A lone phenylalanine stands out among the leucines, alanines and polar residues of this largely helical site on a histidine kinase from Desulfobulbaceae. The binder is an 83-residue minibinder. All structures and binding outcomes here come from computational prediction, and none has been measured in an assay.

Target sequence, possibly a single domain of the protein: MKDLQWNREFALEQAGEDEELLAELLELLISASGADLARIKQGYQEQDAGKMADAAHSIKGAAASLGIEEFRQTASALEQAGRSGDLAGAFALLPALEDIISQLADLK

Starting binder: SKAAKVAVEQAKRQQKVEKELKEIGADPGKFFEIIIKRVVKRIFIKEGGVSEEKAEKAAEIVVKNVKEGNPEKAIEEAKKELN

Folding the sequences together gives this model.
């Protein structure tokens, strides 16, 4: 269960077949997603499920952009929980998001 | 310059991918636009031989005009920035 579901070929196409650019884009995604993760945590502290969902939506879009399917699916689940007002369900998905971000950082 | 035509074709291809992602509910958001701009900028630096500042301006012109459905205008305006 250590293999991240990532369509790297798709991501490389978006980077113009440039491996160095793909690495730069992955760094940007990790940084942006880390900021969104912090917003999810803040939303939970504030009991604001909508804030959690909004931040998860941003992660979902970034993940889709680079074909990181597992990241997209997990962010989508957190977004859906947040949209339904399920604070506990959304919070339960945080460790999975943190683990995926850690795995992406190790790919560098 | 050939760089402007190559950049516009790349932007058109990527915006089609963006549309397809939206149609299946994957909504790539603002991050995909960042990707497009970065790739186009790289093309102008590598193939156009221009400064980073010129490449960034040319990339913004390309992305904007291709998004508006004006790829030939994108080519013409980008050529002005490269000269």
């Amino acid at each position: 269960m250590k293999d991240l579901q990532w369509n790297r070929e798709f991501a490389l196409e978006q980077a113009g077949e440039d491996e160095e650019l793909l690495a730069e884009l992955l760094e940007l995604l990790i940084s942006a997603s880390g900021a969104d993760l912090a917003r999810i945590k803040q939303g939970y502290q504030e009991q604001d499920a909508g804030k959690m969902a909004d931040a998860a939506h941003s992660i979902k879009g970034a993940a889709a952009s680079l074909g990181i399917e597992e990241f997209r699916q997990t962010a989508s689940a957190l977004e859906q929980a947040g949209r339904s007002g399920d604070l506990a369900g959304a919070f339960a998905l945080l460790p999975a998001l943190e683990d995926i971000i850690s795995q992406l950082a190790d790919l560098k | 310059s050939k760089a402007a035509k190559v950049a516009v074709e790349q932007a058109k291809r990527q915006q089609k991918v963006e549309k397809e992602l939206k149609e299946i509910g994957a909504d790539p958001g603002k991050f995909f636009e960042i990707i497009i701009k970065r790739v186009v900028k790289r093309i102008f630096i590598k193939e156009g031989g221009v400064s980073e500042e010129k490449a960034e301006k040319a990339a913004e012109i390309v992305v904007k005009n291709v998004k508006e459905g004006n790829p030939e205008k994108a080519i013409e305006e980008a050529k002005k920035e490269l000269n």

In the starting model, binder helix 2 lays F31, F32, I35, R38 and V39 against the target, while its R42 and K46 pair with acidic residues. Helix 1 and the following loop add contacts near target F10, Q14, H57 and S65. Mutations always refer to the binder. Each mutant is built on and compared with the parent sequence, the best design so far, which changes only where stated.

## Mutant 1

For G25->Y + P28->Y + R38->I, predicted binding deteriorates sharply relative to the parent sequence. No reliable complex emerges. In the parent, the backbone of binder P28 hydrogen-bonds to target S65, and binder R38 rests on target L25. Replacing glycine and proline with bulky rings may distort the loop.

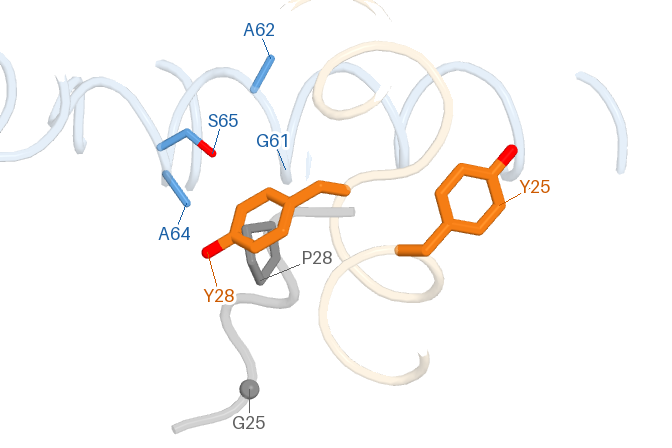
Binder P28->Y and G25->Y near target G61, A62, A64 and S65, with old side chains gray, new ones orange and target residues blue. Only one of the repeated predictions is pictured each time, with dashes for its possible hydrogen bonds; the text counts only contacts that most of the models share.

## Mutant 2

Given L21->K + G25->A + R38->H, the binder is predicted to bind much worse. Its placement becomes uncertain, so new contacts cannot be read. Lysine puts a charge where binder L21 grazes target F10 and A64, and histidine lacks the long aliphatic stem that arginine can lay on target L25.

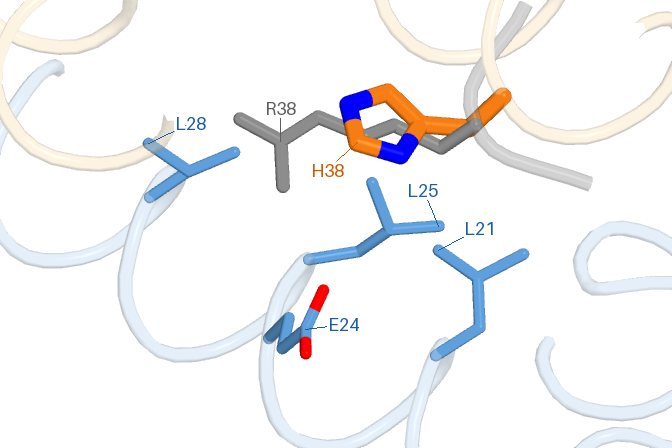
Binder R38->H beside target L21, E24, L25 and L28.

## Mutant 3

The predicted effect of D27->Q + F31->I + I35->H is strongly unfavorable, with no dependable pose. In the parent, binder D27 hydrogen-bonds to target H57, binder F31 nestles among target L28, L29, A62 and L66, and binder I35 meets target Q14, L25, S65 and L66. A smaller residue at 31 and a polar one at 35 plausibly undermine this greasy center.

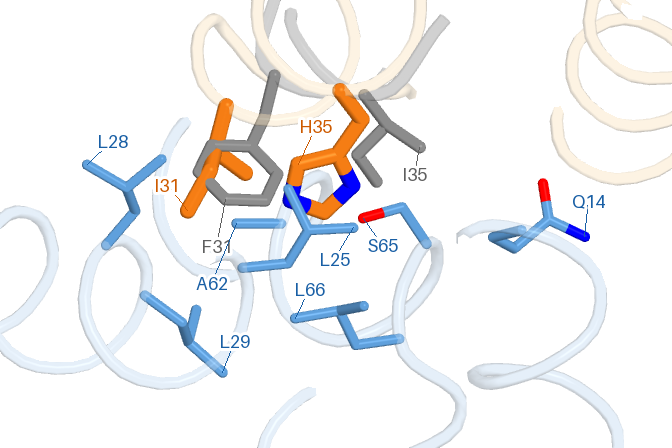
Binder F31->I and I35->H among target L25, L28, L29, A62 and L66.

## Mutant 4

With F31->Y + R38->Q + R42->Y, the design is expected to be a far poorer binder than the parent sequence. The model finds no settled arrangement. Tyrosine brings a hydroxyl to the nonpolar contact at binder position 31, and at 42 it cannot reproduce arginine's salt bridges to target D18 and E24.

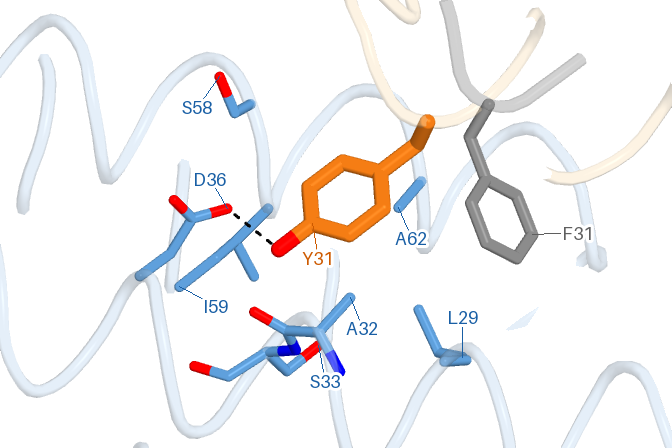
Binder F31->Y near target L29, A32, S33, D36 and A62.

## Mutant 5

For I35->E + R38->E + K46->R, predicted binding deteriorates. Binder E35 hydrogen-bonds to target Q14 and S65 but also lies against target L25 and L66, where a charge is probably costly. Binder E38 only brushes the target leucines, whereas binder R46 preserves the salt bridge to target D18.

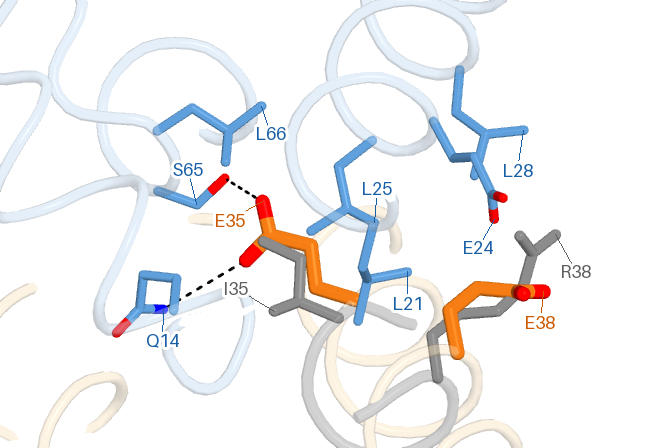
Binder I35->E and R38->E with target Q14, L21, L25, S65 and L66.

## Mutant 6

Given Q15->Y + I35->V + R38->M + E56->D, the binder is predicted to bind better. In helix 2, M38 covers target L21 as well as L25, suggesting that a flexible, uncharged chain suits these leucines. The smaller V35 keeps target Q14 and L25 but releases S65 and L66, and binder F31 now reaches target S65. Binder positions 15 and 56 make no lasting contact. No single mutation can be credited, and all four enter the parent sequence.

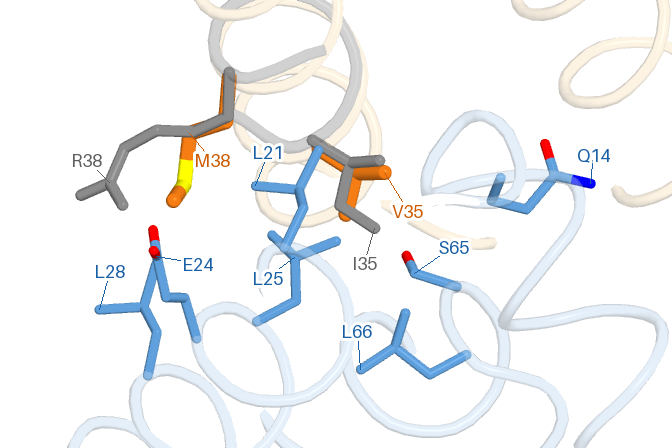
Binder I35->V and R38->M with target Q14, L21, L25, S65 and L66.

## Mutant 7

The predicted effect of L21->I + D27->G + M38->L is strongly unfavorable. Binder I21 loses target F10, glycine at 27 gives up the hydrogen bond to target H57, and binder L38 holds target L25 without reaching L21. Binder P28 and F32 also lose backbone hydrogen bonds to target S65, so the disturbance spreads beyond the mutated residues.

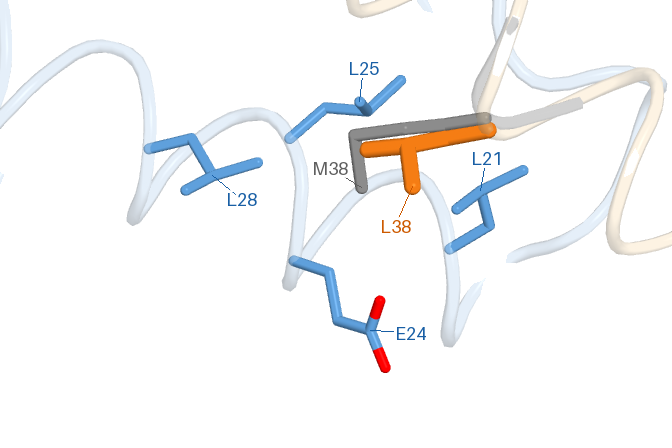
Binder M38->L beside target L21, E24, L25 and L28.

## Mutant 8

With L21->M + P28->R + R42->Q, the design is expected to be a far poorer binder. Binder R28 hydrogen-bonds to target Q14 in place of proline's backbone bond to target S65, and binder M21 leaves target F10. Binder Q42 still lies on target L21 but forms no salt bridge with target D18 or E24, suggesting that packing alone is insufficient there.

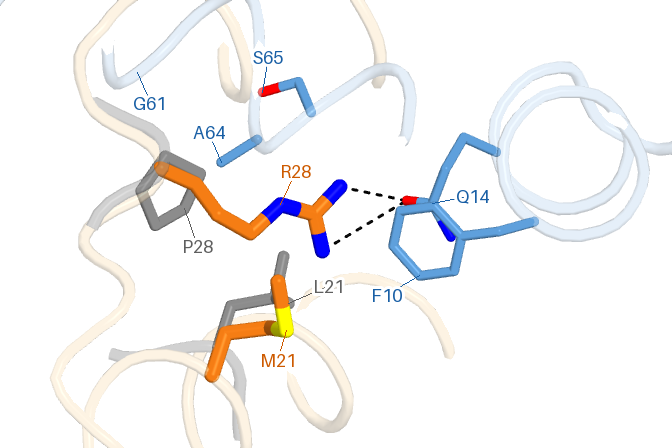
Binder P28->R and L21->M near target F10, Q14, G61, A64 and S65.

## Mutant 9

For D27->E + F31->Y + R42->Q, predicted binding deteriorates sharply. Of the target residues around binder F31, tyrosine retains only A62, consistent with a hydroxyl fitting poorly among leucines. Binder Q42 again forfeits the salt bridges. Binder E27 pairs with target K60 but also approaches the like charge of target E79.

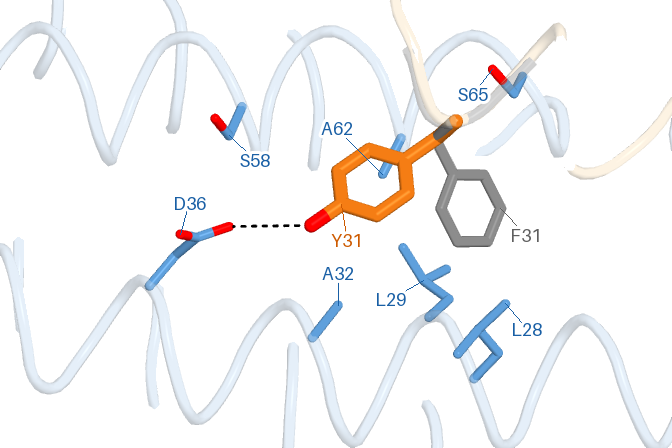
Binder F31->Y with target L28, L29, A62 and S65.

## Mutant 10

Given K46->N + E47->I + V63->I, the binder is predicted to bind better. The contacts do not explain this: binder N46 trades a salt bridge to target D18 for a glancing touch, and binder positions 47 and 63 have no steady partner on the target. An effect on the binder's own helices is possible. All three mutations join the parent sequence.

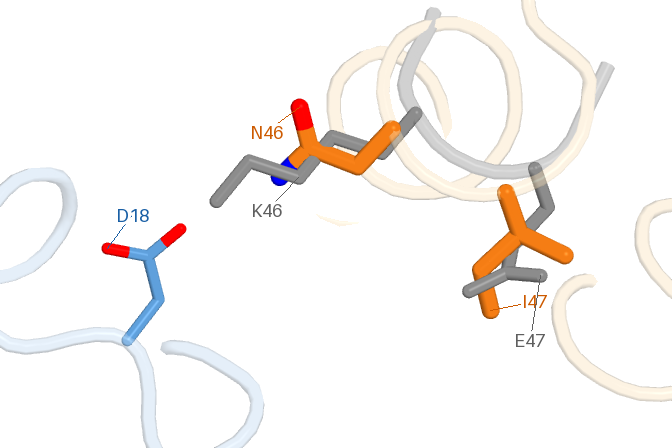
Binder K46->N and E47->I near target D18.

## Mutant 11

The predicted effect of L21->V + F31->L + V35->H is strongly unfavorable, and no trustworthy pose remains. Leucine offers the target less surface than the ring of binder F31, while histidine at binder position 35 again presents a polar ring to target L25. Valine also shortens binder residue 21, which only skims target F10 and A64 in the parent.

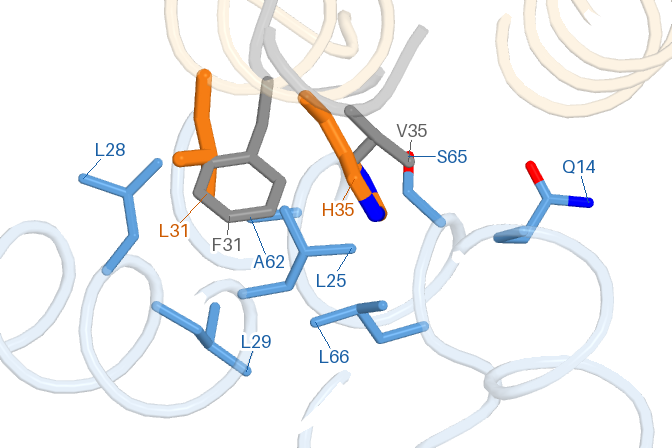
Binder F31->L and V35->H among target Q14, L25, L28, L29, A62 and L66.

## Mutant 12

With A26->D + P28->D + V35->L, the design is expected to be a far poorer binder. Binder D26 gains salt bridges to target K60 and R72, and binder L35 extends to target L66. However, binder D28 sits on target S58 and G61 instead of S65, and binder F32 loses its contact with target Q14 and its backbone bond to S65. The new contacts may come at the price of a rearranged loop.

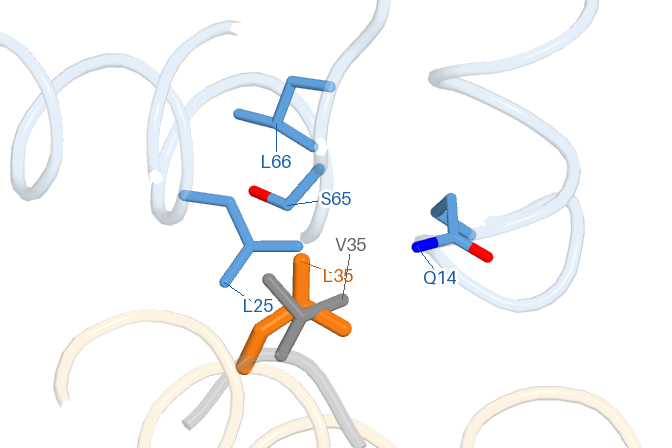
Binder V35->L with target Q14, L25, S65 and L66.

## Mutant 13

For F31->W + I34->L + M38->I, predicted binding deteriorates sharply. Binder W31 touches the same target residues as phenylalanine, and binder L34, like isoleucine, only grazes target L28. Yet binder I38 misses target L21, binder P28 leaves target S65, and binder V35 leaves target Q14. The larger ring may push its neighbors out of place.

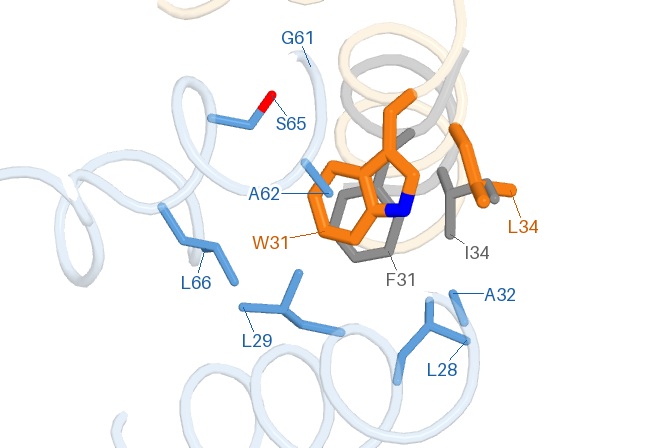
Binder F31->W and I34->L against target L28, L29, A62, S65 and L66.

## Mutant 14

Given F32->Y + V35->I + I43->V, the binder is predicted to bind much worse. Binder Y32 hydrogen-bonds to target Q14 but lacks the backbone bond to target S65. Binder I35 regains target S65 and L66, and position 43 stays clear of the target. Crowding near target Q14 and S65 is possible, but the contacts hardly account for so large a loss.

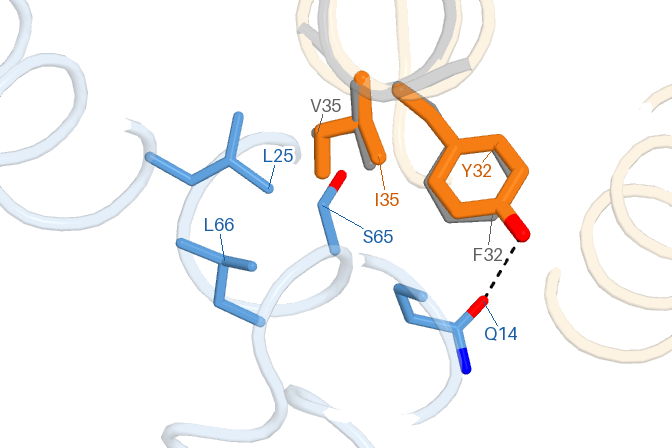
Binder V35->I and F32->Y with target Q14, L25, S65 and L66.

## Mutant 15

The predicted effect of L21->G + V35->Q + R42->F is strongly unfavorable, and the binder cannot be placed reliably. Glycine may destabilize binder helix 1, glutamine brings a polar amide to the contact with target L25, and phenylalanine offers no charge to target D18 and E24.

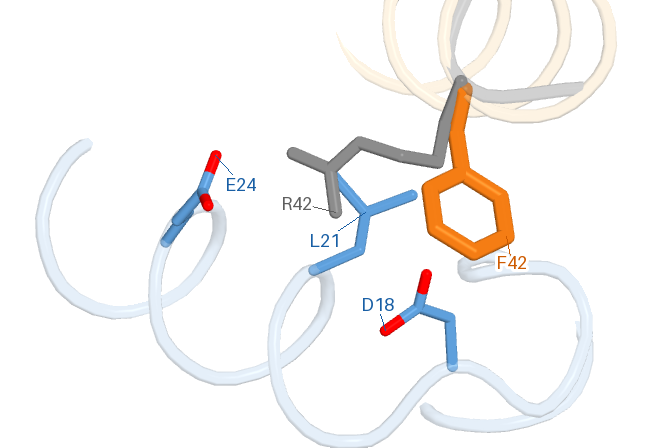
Binder R42->F, overlaid on the earlier design's pose, beside target D18, L21 and E24.

## Mutant 16

With F32->M + K37->P + N46->K, the design is expected to be a better binder than the parent sequence. The restored binder K46 forms salt bridges with target D18 and now E20. Binder M32 keeps only its packing against target S65, while helix 1 gains contacts: binder V17 meets target Q14, and binder L21 meets target A64 and S65. The backbone bonds from binder positions 28 and 32 to target S65 disappear, so they seem dispensable. Binder P37 has no steady target contact, and proline usually strains a helix, so its contribution is unclear. All three mutations are carried forward.

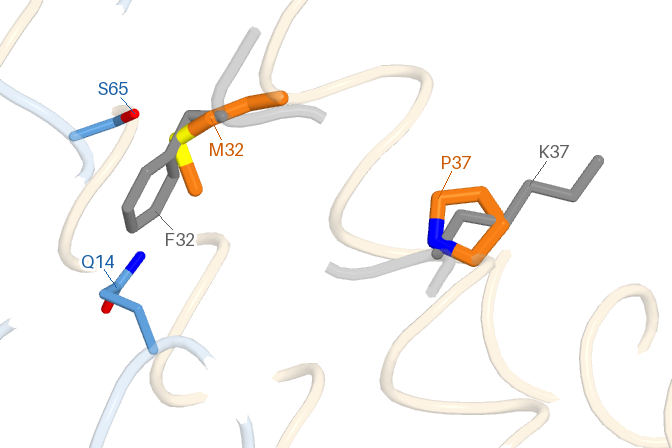
Binder F32->M and K37->P near target Q14 and S65.

## Mutant 17

For V17->I + M32->R + V39->F, predicted binding deteriorates sharply, leaving no credible pose. In the parent, binder V17 fits against target F10 and Q14, binder M32 against target S65, and binder V39 against target A15 and L21. Each replacement is larger, so overfilling is a plausible cause.

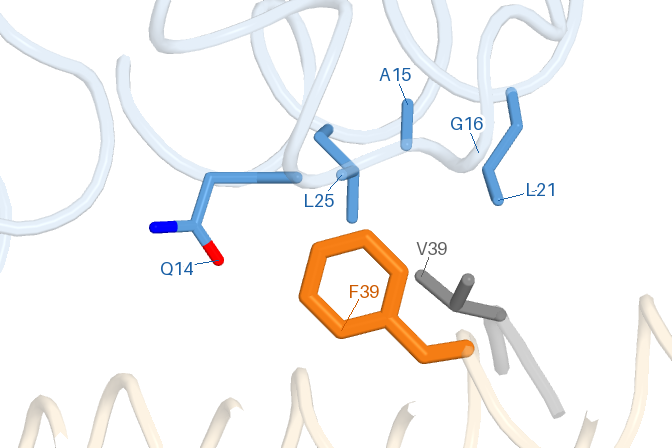
Binder V39->F near target Q14, A15, G16, L21 and L25.

## Mutant 18

Given F31->L + V39->A + R42->Q, the binder is predicted to bind much worse. Its position is again unresolved. The mutations shrink the side chains facing target L28, L29, A15 and L21 and remove the charge facing target D18 and E24, probably weakening packing and ion pairing together.

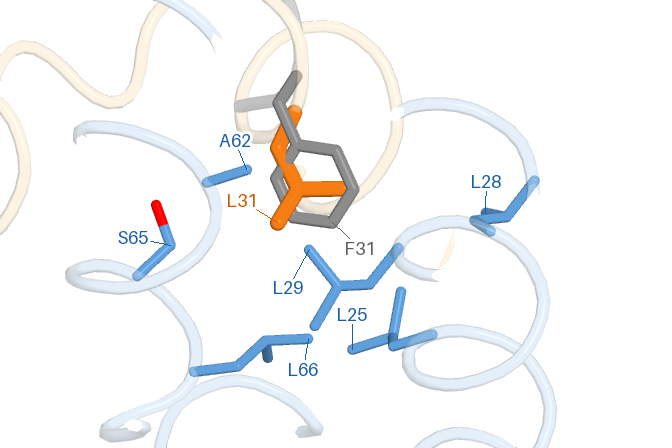
Binder F31->L among target L25, L28, L29, A62, S65 and L66.

## Final design and target preferences

Mutant 16 is the best overall, with a confidently modelled interface and far better predicted binding than the starting design.

Final binder: SKAAKVAVEQAKRQYKVEKELKEIGADPGKFMEIVIPMVVKRIFIKIGGVSEEKADKAAEIVIKNVKEGNPEKAIEEAKKELN

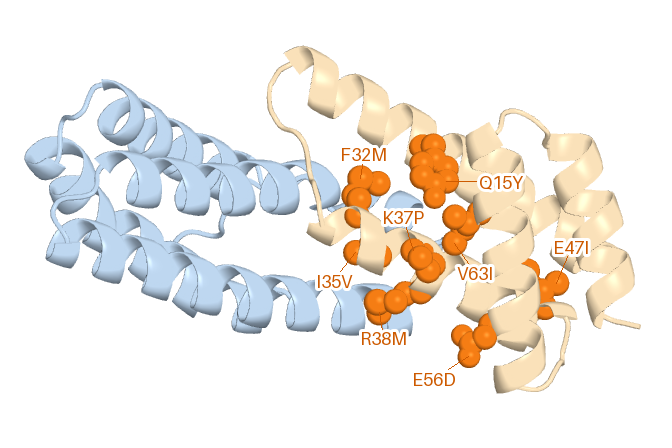
The whole final complex, with the target pale blue, the binder pale orange and side chains that differ from the start as orange spheres.

Because mutations always come in groups, preferences at single positions are inferences. The predictions favor a nonpolar face on binder helix 2, centered on phenylalanine at 31 against target L28, L29, A62 and L66. Around it they favor valine at 35 and methionine at 38 over target L25, valine at 39 against target A15 and L21, and methionine at 32 beside target S65.

At the acidic end of the site, the predictions favor arginine at binder position 42, paired with target D18 and E24. Lysine at 46 complements target D18 and E20, although asparagine is tolerated there. On the opposite flank, they favor keeping binder V17 against target F10, binder L21 against target A64 and S65, and the loop's G25, D27 and P28. Binder Q10 and Q14 add hydrogen bonds to the backbone of target E13 and Q14.

The predictions disfavor replacing binder F31, R42, L21 or P28, placing polar or charged residues at 35, and using branched aliphatic residues at 38. Extra salt bridges from the loop bring no predicted gain in mutants that also disturb the neighboring contacts.